Designing an antibody Fv against a Chloroflexota thioredoxin family protein

The surface this antibody covers is mostly loops, bordered by a bit of helix and strand, and it mixes acidic side chains with exposed hydrophobic ones. It belongs to a thioredoxin family protein from a Chloroflexota bacterium, and the sequence may be just one domain of that protein. Nothing here comes from an assay: every structure and every effect on binding is a model's prediction.

Target sequence: MDIELLYFDGCPSWQHTLADLQALLAEAGRDDEVRLVKVDSMDAAERLRFLGSPTVRVDGRDVESGIPAEGYGMECRLYWVDGKPAGTPPREWLARAIAAG

Starting Fv: VH: EVQLVESGGGLVQPGGSLRLSCAASGFDLSTKLIHWVRQAPGKGLEWVAYIDSVLGVIDYADSVKGRFTISADTSKNTAYLQMNSLRAEDTAVYYCARRLEPPSGGYSFIFAYWGQGTLVTVSS VL: DIQMTQSPSSLSASVGDRVTITCRASQDISKSLAWYQQKPGKAPKLLIYSASTLQSGVPSRFSGSGSGTDFTLTISSLQPEDFATYYCQQYDQIPATFGQGTKVEIK

The predicted pose of the binder on its target:
């Protein structure tokens, strides 16, 4: 299972997401490693289709369904959960993606 | 109509403090990034700081880290720049600015909306 | 930080002239470049982003080109209202940085 965490240093919330991923993998009895990918330029953001920090992909698929094909950038990513904005994907989305892999 | 109005500029001695305000109208400050950008007299532009009020994310230029504090009061639709330990090189017109808004993500540092600016002069 | 160098620092031209301003980045910034116009006593106005994309409401006589390190702003037929200082700005890497400006004077 290929788990990528793409991040931008200006949005430090990715560290919380890393901790969530590691805890979920341990709970599942898995030894997969999370691959960290630093995005430090707009050129990299465009090439990687980076919607903002943090972005989590499991086997190349974003953990959020229905993501746009544009608006890539070196910035913080908003996750809308129950009508409220958050700076990290919900733990349940991460768990679901890990279970499907 | 999007408007940004800066205030609070003036003359201050080195080592002094000032607080600048950026009053926003035509949009909800809580949904947008707000930047401060400054321009020394007869010089070019320098990015200073931004705040994302939704996520509580803040960043500063190295030239002002530890001396300046950006904040926002969303109930007043106003952003602030608290400037402490002011130096002669901080003399500038200070603009607040809002980024170009793409469909999602992307262009945090493309400044599509600007206030009129407020002059800060740091001199003995 | 990425340094942005503009040339010329100033120029004079007549109404109807073609005007060209150049901007050089100290490293490859791909197309992450914006151009601003600033008139005396006024805030900057965004003209172009992504090196060549014209901002809404900007006259078509303005155009931008370039990629990598070398960029150009062109005014195809200078008008009296185009008297201003023009700044380039990179946004490929933080901090965003600006050129020192090019002052365009109407003869």
């Amino acid at each position: 299972m290929d788990i990528e965490l793409l991040y931008f240093d200006g949005c430090p919330s990715w560290q919380h997401t890393l901790a969530d991923l590691q805890a979920l993998l341990a709970e599942a009895g898995r030894d997969d490693e999370v691959r960290l990918v630093k995005v430090d330029s707009m050129d990299a953001a465009e090439r990687l289709r980076f919607l903002g920090s943090p972005t989590v992909r499991v086997d190349g698929r974003d953990v959020e369904s229905g993501i746009p094909a544009e608006g890539y950038g070196m910035e913080c990513r908003l996750y809308w959960v129950d009508g409220k904005p958050a700076g990290t994907p919900p733990r349940e989305w991460l768990a679901r993606a890990i279970a499907a892999g | 109509e999007v408007q940004l109005v800066e205030s609070g500029g003036g003359l201050v001695q080195p080592g002094g403090s000032l607080r600048l305000s950026c009053a926003a109208s035509g949009f909800d400050l809580s949904t947008k990034l707000i930047h401060w950008v400054r321009q020394a007299p007869g010089k070019g532009l320098e990015w200073v700081a931004y705040i994302d009020s939704v996520l509580g994310v803040i960043d500063y230029a190295d030239s002002v880290k530890g001396r300046f504090t950006i904040s926002a009061d969303t109930s007043k639709n106003t952003a602030y720049l608290q400037m402490n330990s002011l130096r002669a090189e901080d003399t500038a017109v200070y603009y607040c600015a809002r980024r170009l808004e793409p469909p999602s993500g992307g262009y945090s540092f493309i400044f599509a909306y600007w206030g009129q600016g407020t002059l800060v002069t740091v001199s003995s | 930080d990425i340094q942005m160098t503009q040339s010329p620092s100033s120029l004079s031209a007549s109404v109807g002239d073609r005007v060209t301003i150049t901007c050089r980045a100290s490293q490859d910034i791909s197309k992450s470049l914006a151009w601003y116009q600033q008139k005396p006593g006024k805030a900057p106005k965004l003209l172009i982003y992504s090196a060549s994309t014209l901002q809404s409401g900007v006259p078509s006589r303005f155009s931008g080109s370039g990629s990598g390190t070398d960029f150009t702003l062109t005014i195809s037929s200078l008008q009296p209202e185009d008297f201003a200082t023009y700044y380039c700005q990179q946004y490929d890497q933080i901090p965003a940085t600006f050129g020192q400006g090019t002052k365009v004077e109407i003869k």

Numbering is sequential along each chain. At the start, heavy-chain CDR-H2 lies over target Cys76, Leu78, Pro85 and Ala86, while CDR-H3 reaches target Met42, Glu70, Gly71 and Glu75. The light-chain loops meet target Phe8, Ser41, Met42, Asp43 and Met74. Each candidate is built on, and compared with, the best design so far, which I call the working design.

1. Heavy-chain P102R + S104G improves predicted binding. Ser104 gives up a hydrogen bond to the target Glu70 backbone, and its glycine replacement only grazes target Gly71 and Glu75. Position 102 has no lasting contact as either residue. The contacts don't explain the gain, though a more flexible CDR-H3 may settle more easily. Both swaps enter the working design.

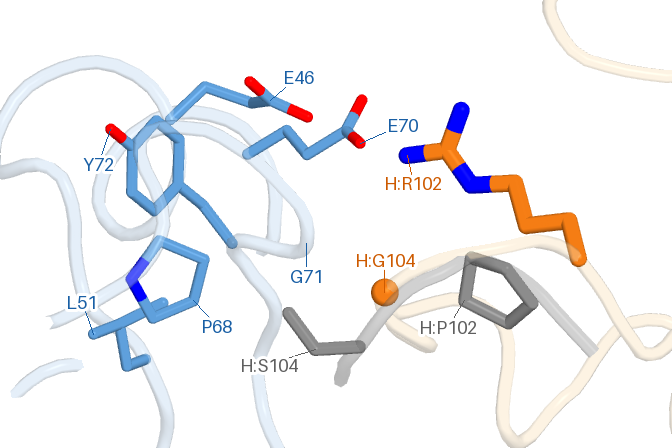
Heavy-chain P102R + S104G near target Pro68, Glu70 and Gly71, with old side chains in gray, new ones in orange and target residues in blue. Only one of the repeated predictions is pictured each time, with dashes for its possible hydrogen bonds; only those that persist from model to model count as bonds in the text.

2. With heavy-chain G104Q + light-chain I94R, predicted affinity is much lower. The model cannot place the antibody reliably, so the new contacts are unknown. Ile94 normally rests against target Phe8, a hydrophobic partner that would suit arginine poorly, and glutamine adds bulk to the CDR-H3 turn. Either could be responsible, and neither is kept.

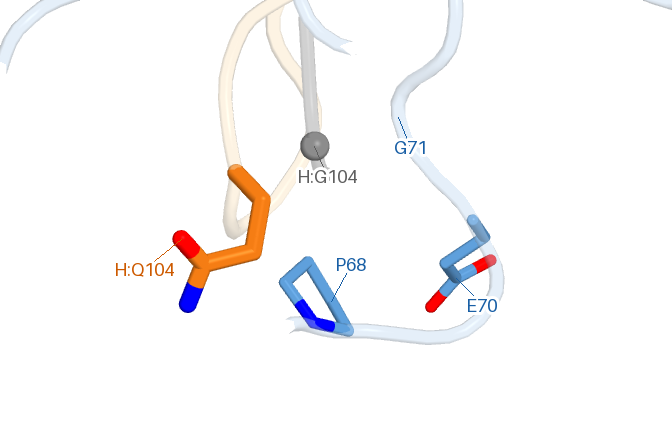
Heavy-chain G104Q with target Pro68, Glu70 and Gly71.

3. Heavy-chain V54I + S108Q leaves predicted binding essentially unchanged. The larger Ile54 keeps target Pro85 and also reaches Leu78. Meanwhile, Gln108 trades the serine's hydrogen bond to target Glu75 for glancing contacts with Phe8, Met74 and Glu75. A gain and a loss may be cancelling, or both may be minor. The working design stays as it is.

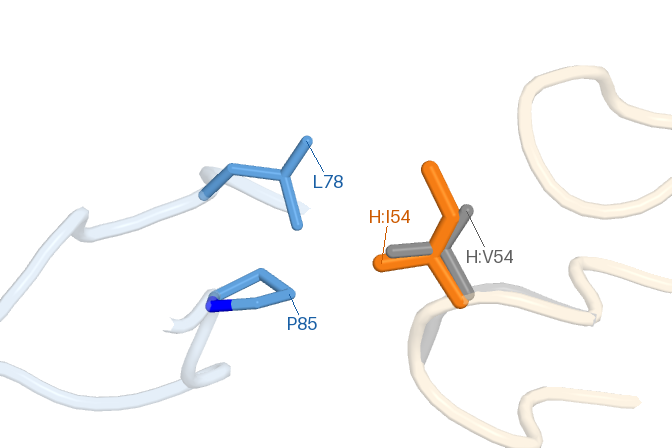
Heavy-chain V54I beside target Leu78 and Pro85.

4. The candidate with heavy-chain L55F + light-chain S30D ranks worse and is dropped. No dependable binding mode emerges. Leu55 nestles against target Cys76 and Leu78, where a rigid ring may not fit, and Asp30 would put a negative charge beside target Asp43. This pair cannot separate the two explanations.

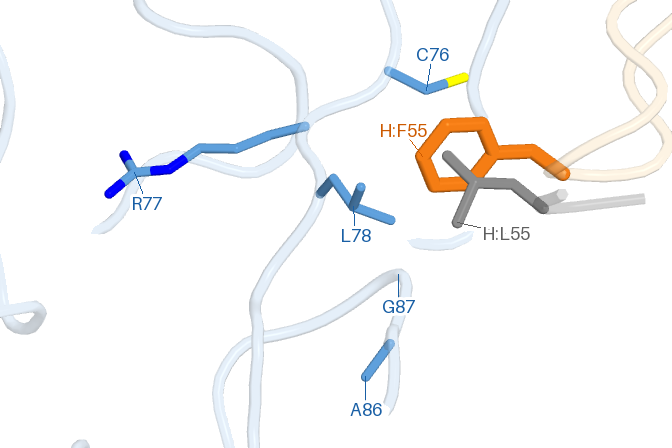
Heavy-chain L55F among target Cys76, Leu78, Ala86 and Gly87.

5. Light-chain S30D + S32D sharply reduces predicted binding. The placement is again uncertain. In the working design, Ser30 lies against target Asp43 and Ser32 brushes Met42. Bringing two carboxylates up to an acid and a methionine plausibly costs both charge repulsion and desolvation. Both serines stay.

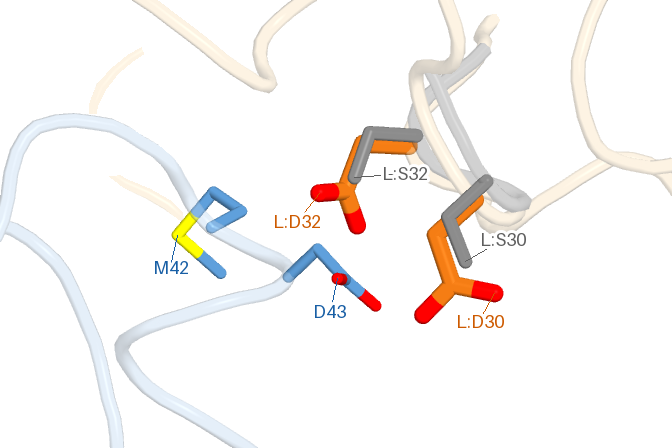
Light-chain S30D + S32D near target Met42 and Asp43, with the variant laid onto the earlier design's pose.

6. Light-chain D92Y, on its own, ranks far worse. Asp92 sits against target Ser41, makes a backbone-to-backbone hydrogen bond with Met42, and also bonds to the backbone at Met42 and Asp43. With tyrosine, the model finds no convincing arrangement. A short carboxylate is well suited to accepting hydrogen bonds from backbone amides, and a bulky ring probably cannot take over that job. Asp92 is retained.

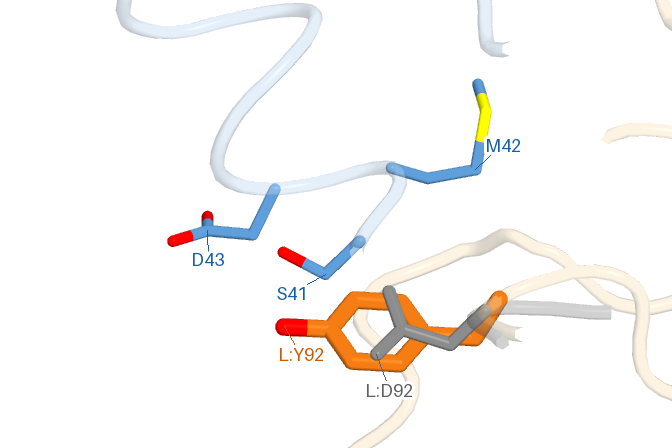
Light-chain D92Y beside target Ser41, Met42 and Asp43.

7. For heavy-chain G105R + G106N, predicted affinity falls steeply. Gly105 skims target Gly71 and Glu75, and the Gly106 backbone hydrogen-bonds to Glu75. The variant has no trustworthy pose to compare with that. Arginine might seem a natural partner for glutamate, but this turn may need glycine's small size or unusual backbone angles. The pair is discarded.

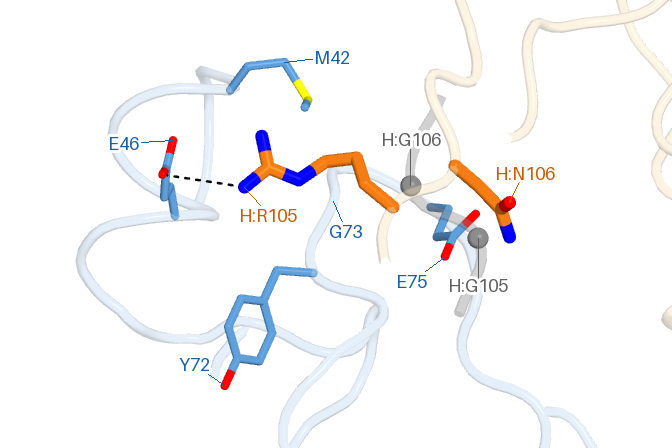
Heavy-chain G105R + G106N near target Glu46, Tyr72, Gly73 and Glu75.

8. Heavy-chain G105D + G106V also ranks far worse and is set aside. The same approach to target Gly71 and Glu75 is at stake, and the complex again cannot be modelled with confidence. Since opposite charges at 105 give a similar result, crowding or loop shape seems a likelier cause than charge alone. Neither pair shows which glycine matters more.

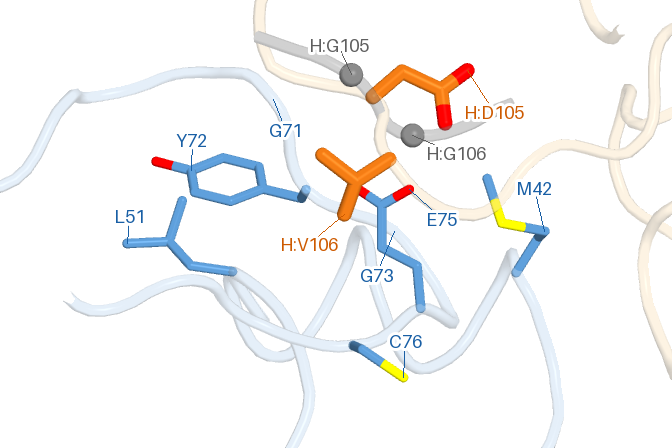
Heavy-chain G105D + G106V near target Gly71, Gly73 and Glu75, with the variant laid onto the earlier design's pose.

9. Heavy-chain T31V + light-chain Q93R gives higher predicted affinity. Gln93 simply rests on target Ser41. Arg93 keeps that contact and adds a salt bridge to target Asp40 and a hydrogen bond to its backbone, a good use of a long, positive side chain. Position 31 has no persistent contact before or after, so the arginine is the likelier contributor, though it is not tested alone. Both are carried forward.

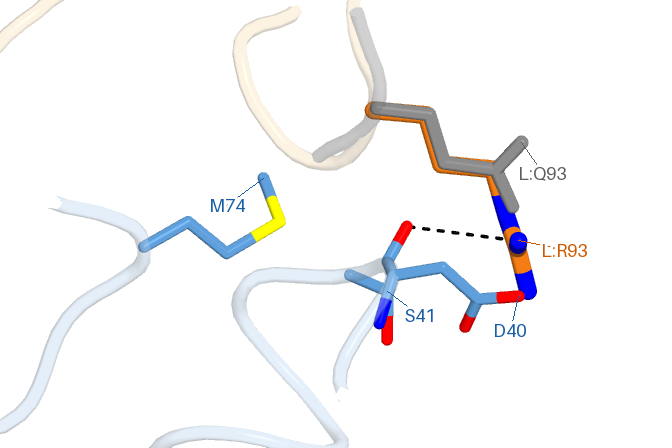
Light-chain Q93R with target Asp40, Ser41 and Met74.

10. Predicted binding is improved by heavy-chain D52M. Asp52 only just reaches target Cys76, whereas Met52 lies against Leu78. Heavy-chain Leu55 also gains contact with target Gly87, and heavy-chain Ser108 bonds to the target Met74 backbone. A flexible, nonpolar side chain probably suits this greasy patch better than a charge does. Met52 joins the working design.

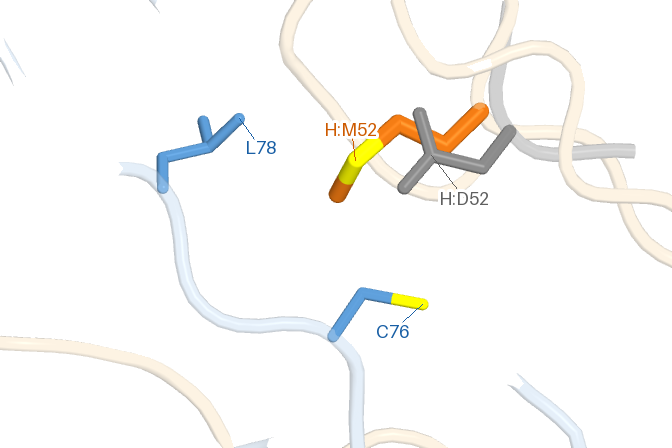
Heavy-chain D52M next to target Cys76 and Leu78.

11. Light-chain S30K lowers predicted affinity. Lysine still touches target Asp43, but the hydrogen bond that serine makes in this working design is lost, and no salt bridge replaces it. A short hydroxyl appears to fit the spacing better, so an opposite charge nearby is not automatically useful. Ser30 remains.

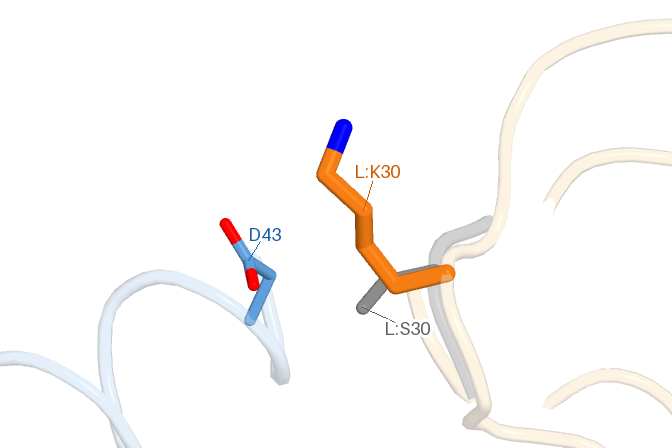
Light-chain S30K beside target Asp43.

12. With heavy-chain F109W, predicted binding is about the same. Phe109 makes no regular contact, and the larger tryptophan just brushes target Met74. Elsewhere, the hydrogen bonds from heavy-chain Gly106 to target Glu75 and from heavy-chain Ser108 to the target Met74 backbone disappear, with little net effect. This candidate is not adopted.

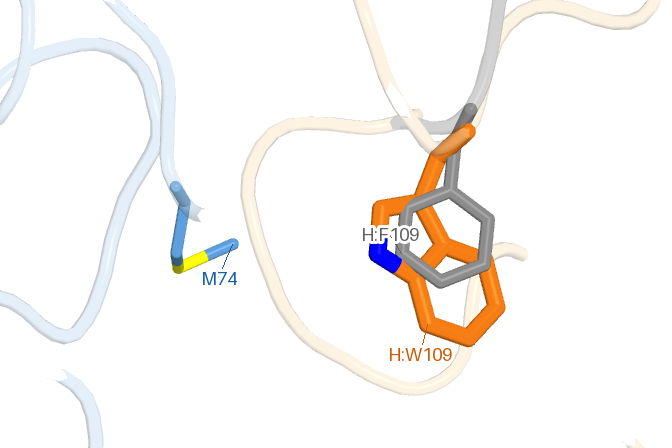
Heavy-chain F109W near target Met74.

13. Heavy-chain L33P + F109W ranks better. Trp109 again only brushes target Met74, and position 33, in CDR-H1, has no stable target contact as leucine or proline. Since F109W alone is neutral, the difference points to Pro33, either by itself or in partnership with the tryptophan. The contacts offer no explanation, but proline may help shape the neighbouring loops. Both swaps are kept.

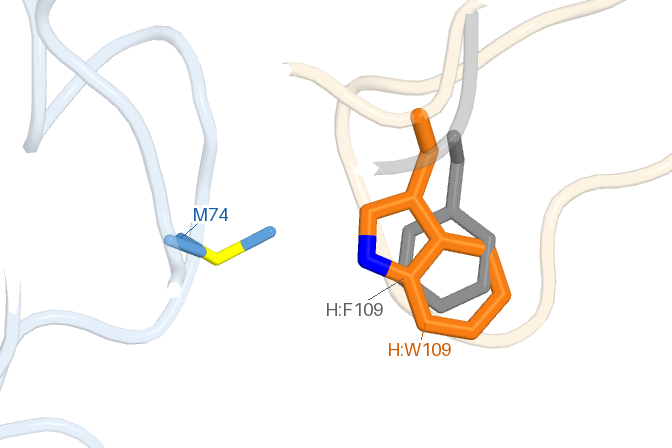
Heavy-chain F109W, from the L33P + F109W candidate, with target Met74.

14. Predicted binding is reduced with heavy-chain G105A + light-chain Y91I. Ala105 makes a backbone-to-backbone hydrogen bond with target Gly71, where the glycine only skims Glu75. However, Tyr91 sits firmly against target Met42, and isoleucine manages just faint contacts with Met42 and Met74. Losing a favorable aromatic-methionine pairing could outweigh the new bond, although the swaps are not separated. Neither goes forward.

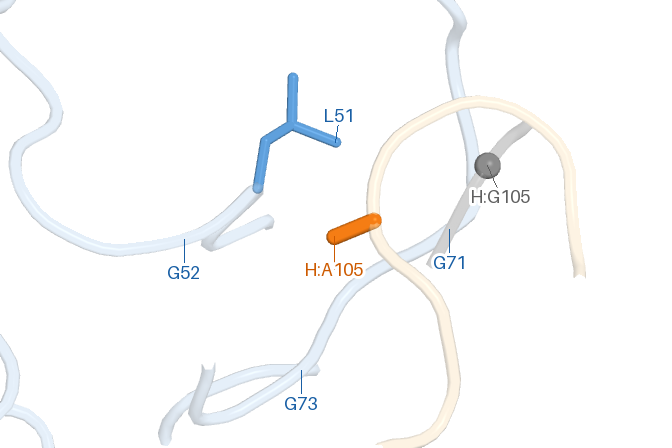
Heavy-chain G105A near target Leu51, Gly71 and Gly73, with the old binder laid onto the new pose.

15. Heavy-chain R102S makes no real difference to predicted affinity. Arg102 has no lasting target contact, while serine settles against target Gly71. The arginine's charge therefore seems dispensable at this stage, and an added contact need not bring an advantage. The working design keeps Arg102.

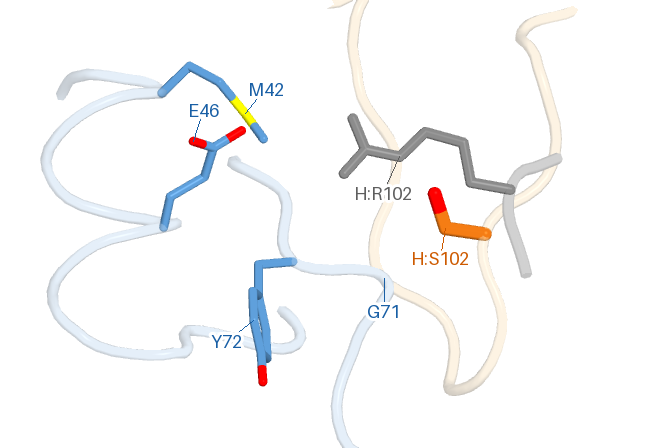
Heavy-chain R102S near target Met42, Glu46, Gly71 and Tyr72.

16. Heavy-chain M52A + P103L brings a large drop in predicted affinity. Met52 now covers target Cys76 and Leu78, but alanine is too short to reach them, and heavy-chain Leu55 loses target Gly87. Leu103 turns proline's slight contacts into packing against target Glu70 and a backbone hydrogen bond with Gly71. Emptying the hydrophobic patch is a plausible cause, though losing proline's rigidity may also matter. Both swaps are rejected.

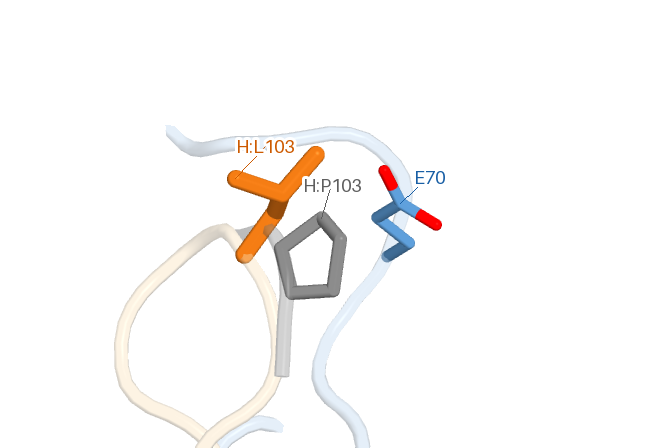
Heavy-chain P103L beside target Glu70.

17. The candidate with heavy-chain S108R + light-chain Y91I ranks far worse and is not kept. Ser108 by now only grazes target Met42. Arginine extends to target Phe8 and Glu75 but forms no salt bridge, so its charge may be partly buried without compensation. Ile91 again loosens the tyrosine's hold on target Met42. Both Y91I candidates lose ground, which casts suspicion on that swap without isolating it.

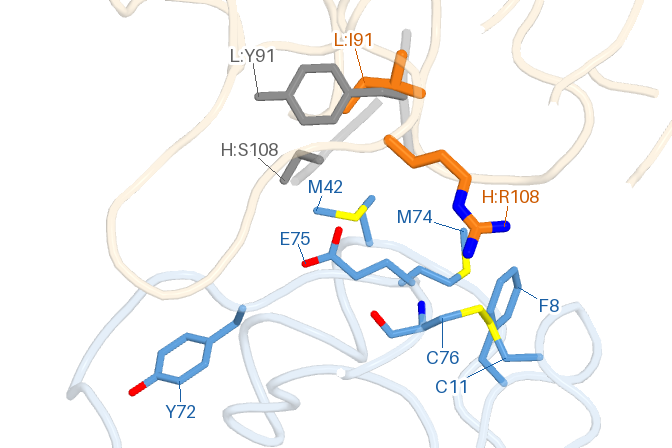
Heavy-chain S108R + light-chain Y91I among target Phe8, Met42, Met74 and Glu75.

18. Heavy-chain M52D, which restores the starting residue, greatly reduces predicted binding. Aspartate leaves target Leu78 and hardly reaches Cys76. Heavy-chain Val54 picks up target Leu78, but heavy-chain Leu55 loses target Gly87, and light-chain Ser32 loses target Met42. This single swap supports the reading that position 52 needs nonpolar bulk, so methionine stays.

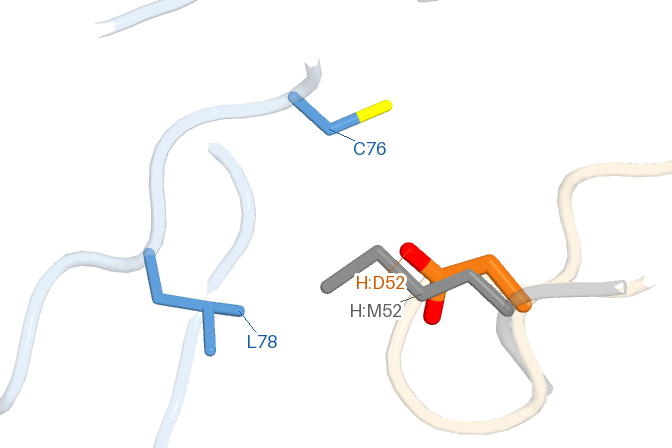
Heavy-chain M52D next to target Cys76 and Leu78.

The best design overall is candidate 13, carrying heavy-chain T31V + L33P + D52M + P102R + S104G + F109W and light-chain Q93R. It ranks far better than the start, and its interface is modelled with confidence.

Final Fv: VH: EVQLVESGGGLVQPGGSLRLSCAASGFDLSVKPIHWVRQAPGKGLEWVAYIMSVLGVIDYADSVKGRFTISADTSKNTAYLQMNSLRAEDTAVYYCARRLERPGGGYSWIFAYWGQGTLVTVSS VL: DIQMTQSPSSLSASVGDRVTITCRASQDISKSLAWYQQKPGKAPKLLIYSASTLQSGVPSRFSGSGSGTDFTLTISSLQPEDFATYYCQQYDRIPATFGQGTKVEIK

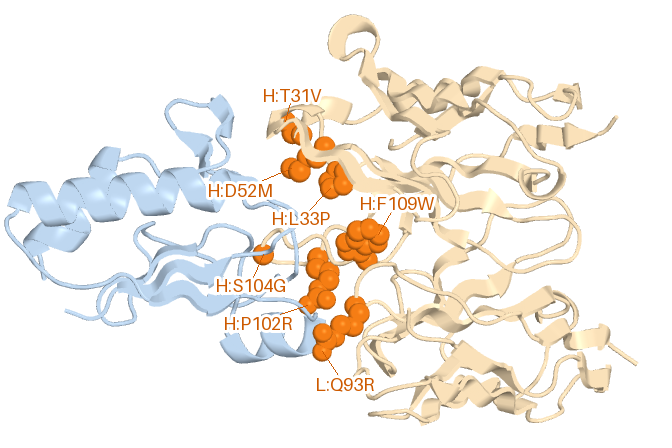
The whole final complex, with the target in pale blue, the binder in pale orange and side chains that differ from the start as orange spheres.

So what does this target want? The predictions favor a binder that holds two areas. One is the hydrophobic patch of target Cys76, Leu78 and Pro85, covered by heavy-chain Met52, Val54, Leu55 and Val57. Aliphatic side chains suit it, and the clearest evidence is for a long, nonpolar residue at 52.

The other is the target stretch from Asp40 to Asp43, where the favored designs use light-chain residues with specific roles. Arg93 pairs with target Asp40, Asp92 accepts backbone hydrogen bonds, and the small Ser30 bonds to target Asp43. Tyr91 and Ser32 rest against target Met42, while the hydrophobic Ile94 covers nearby target Phe8 and Met74.

CDR-H3 has no firm contacts in the final model, yet the predictions favor keeping heavy-chain glycines at 104 to 106, along with Pro33, perhaps for loop shape. They argue against aspartate at heavy-chain 52, tyrosine at light-chain 92 and lysine at light-chain 30. On the weaker evidence of paired swaps, they also disfavor acids in CDR-L1, arginine facing target Phe8, and loss of the aromatic ring at light-chain 91.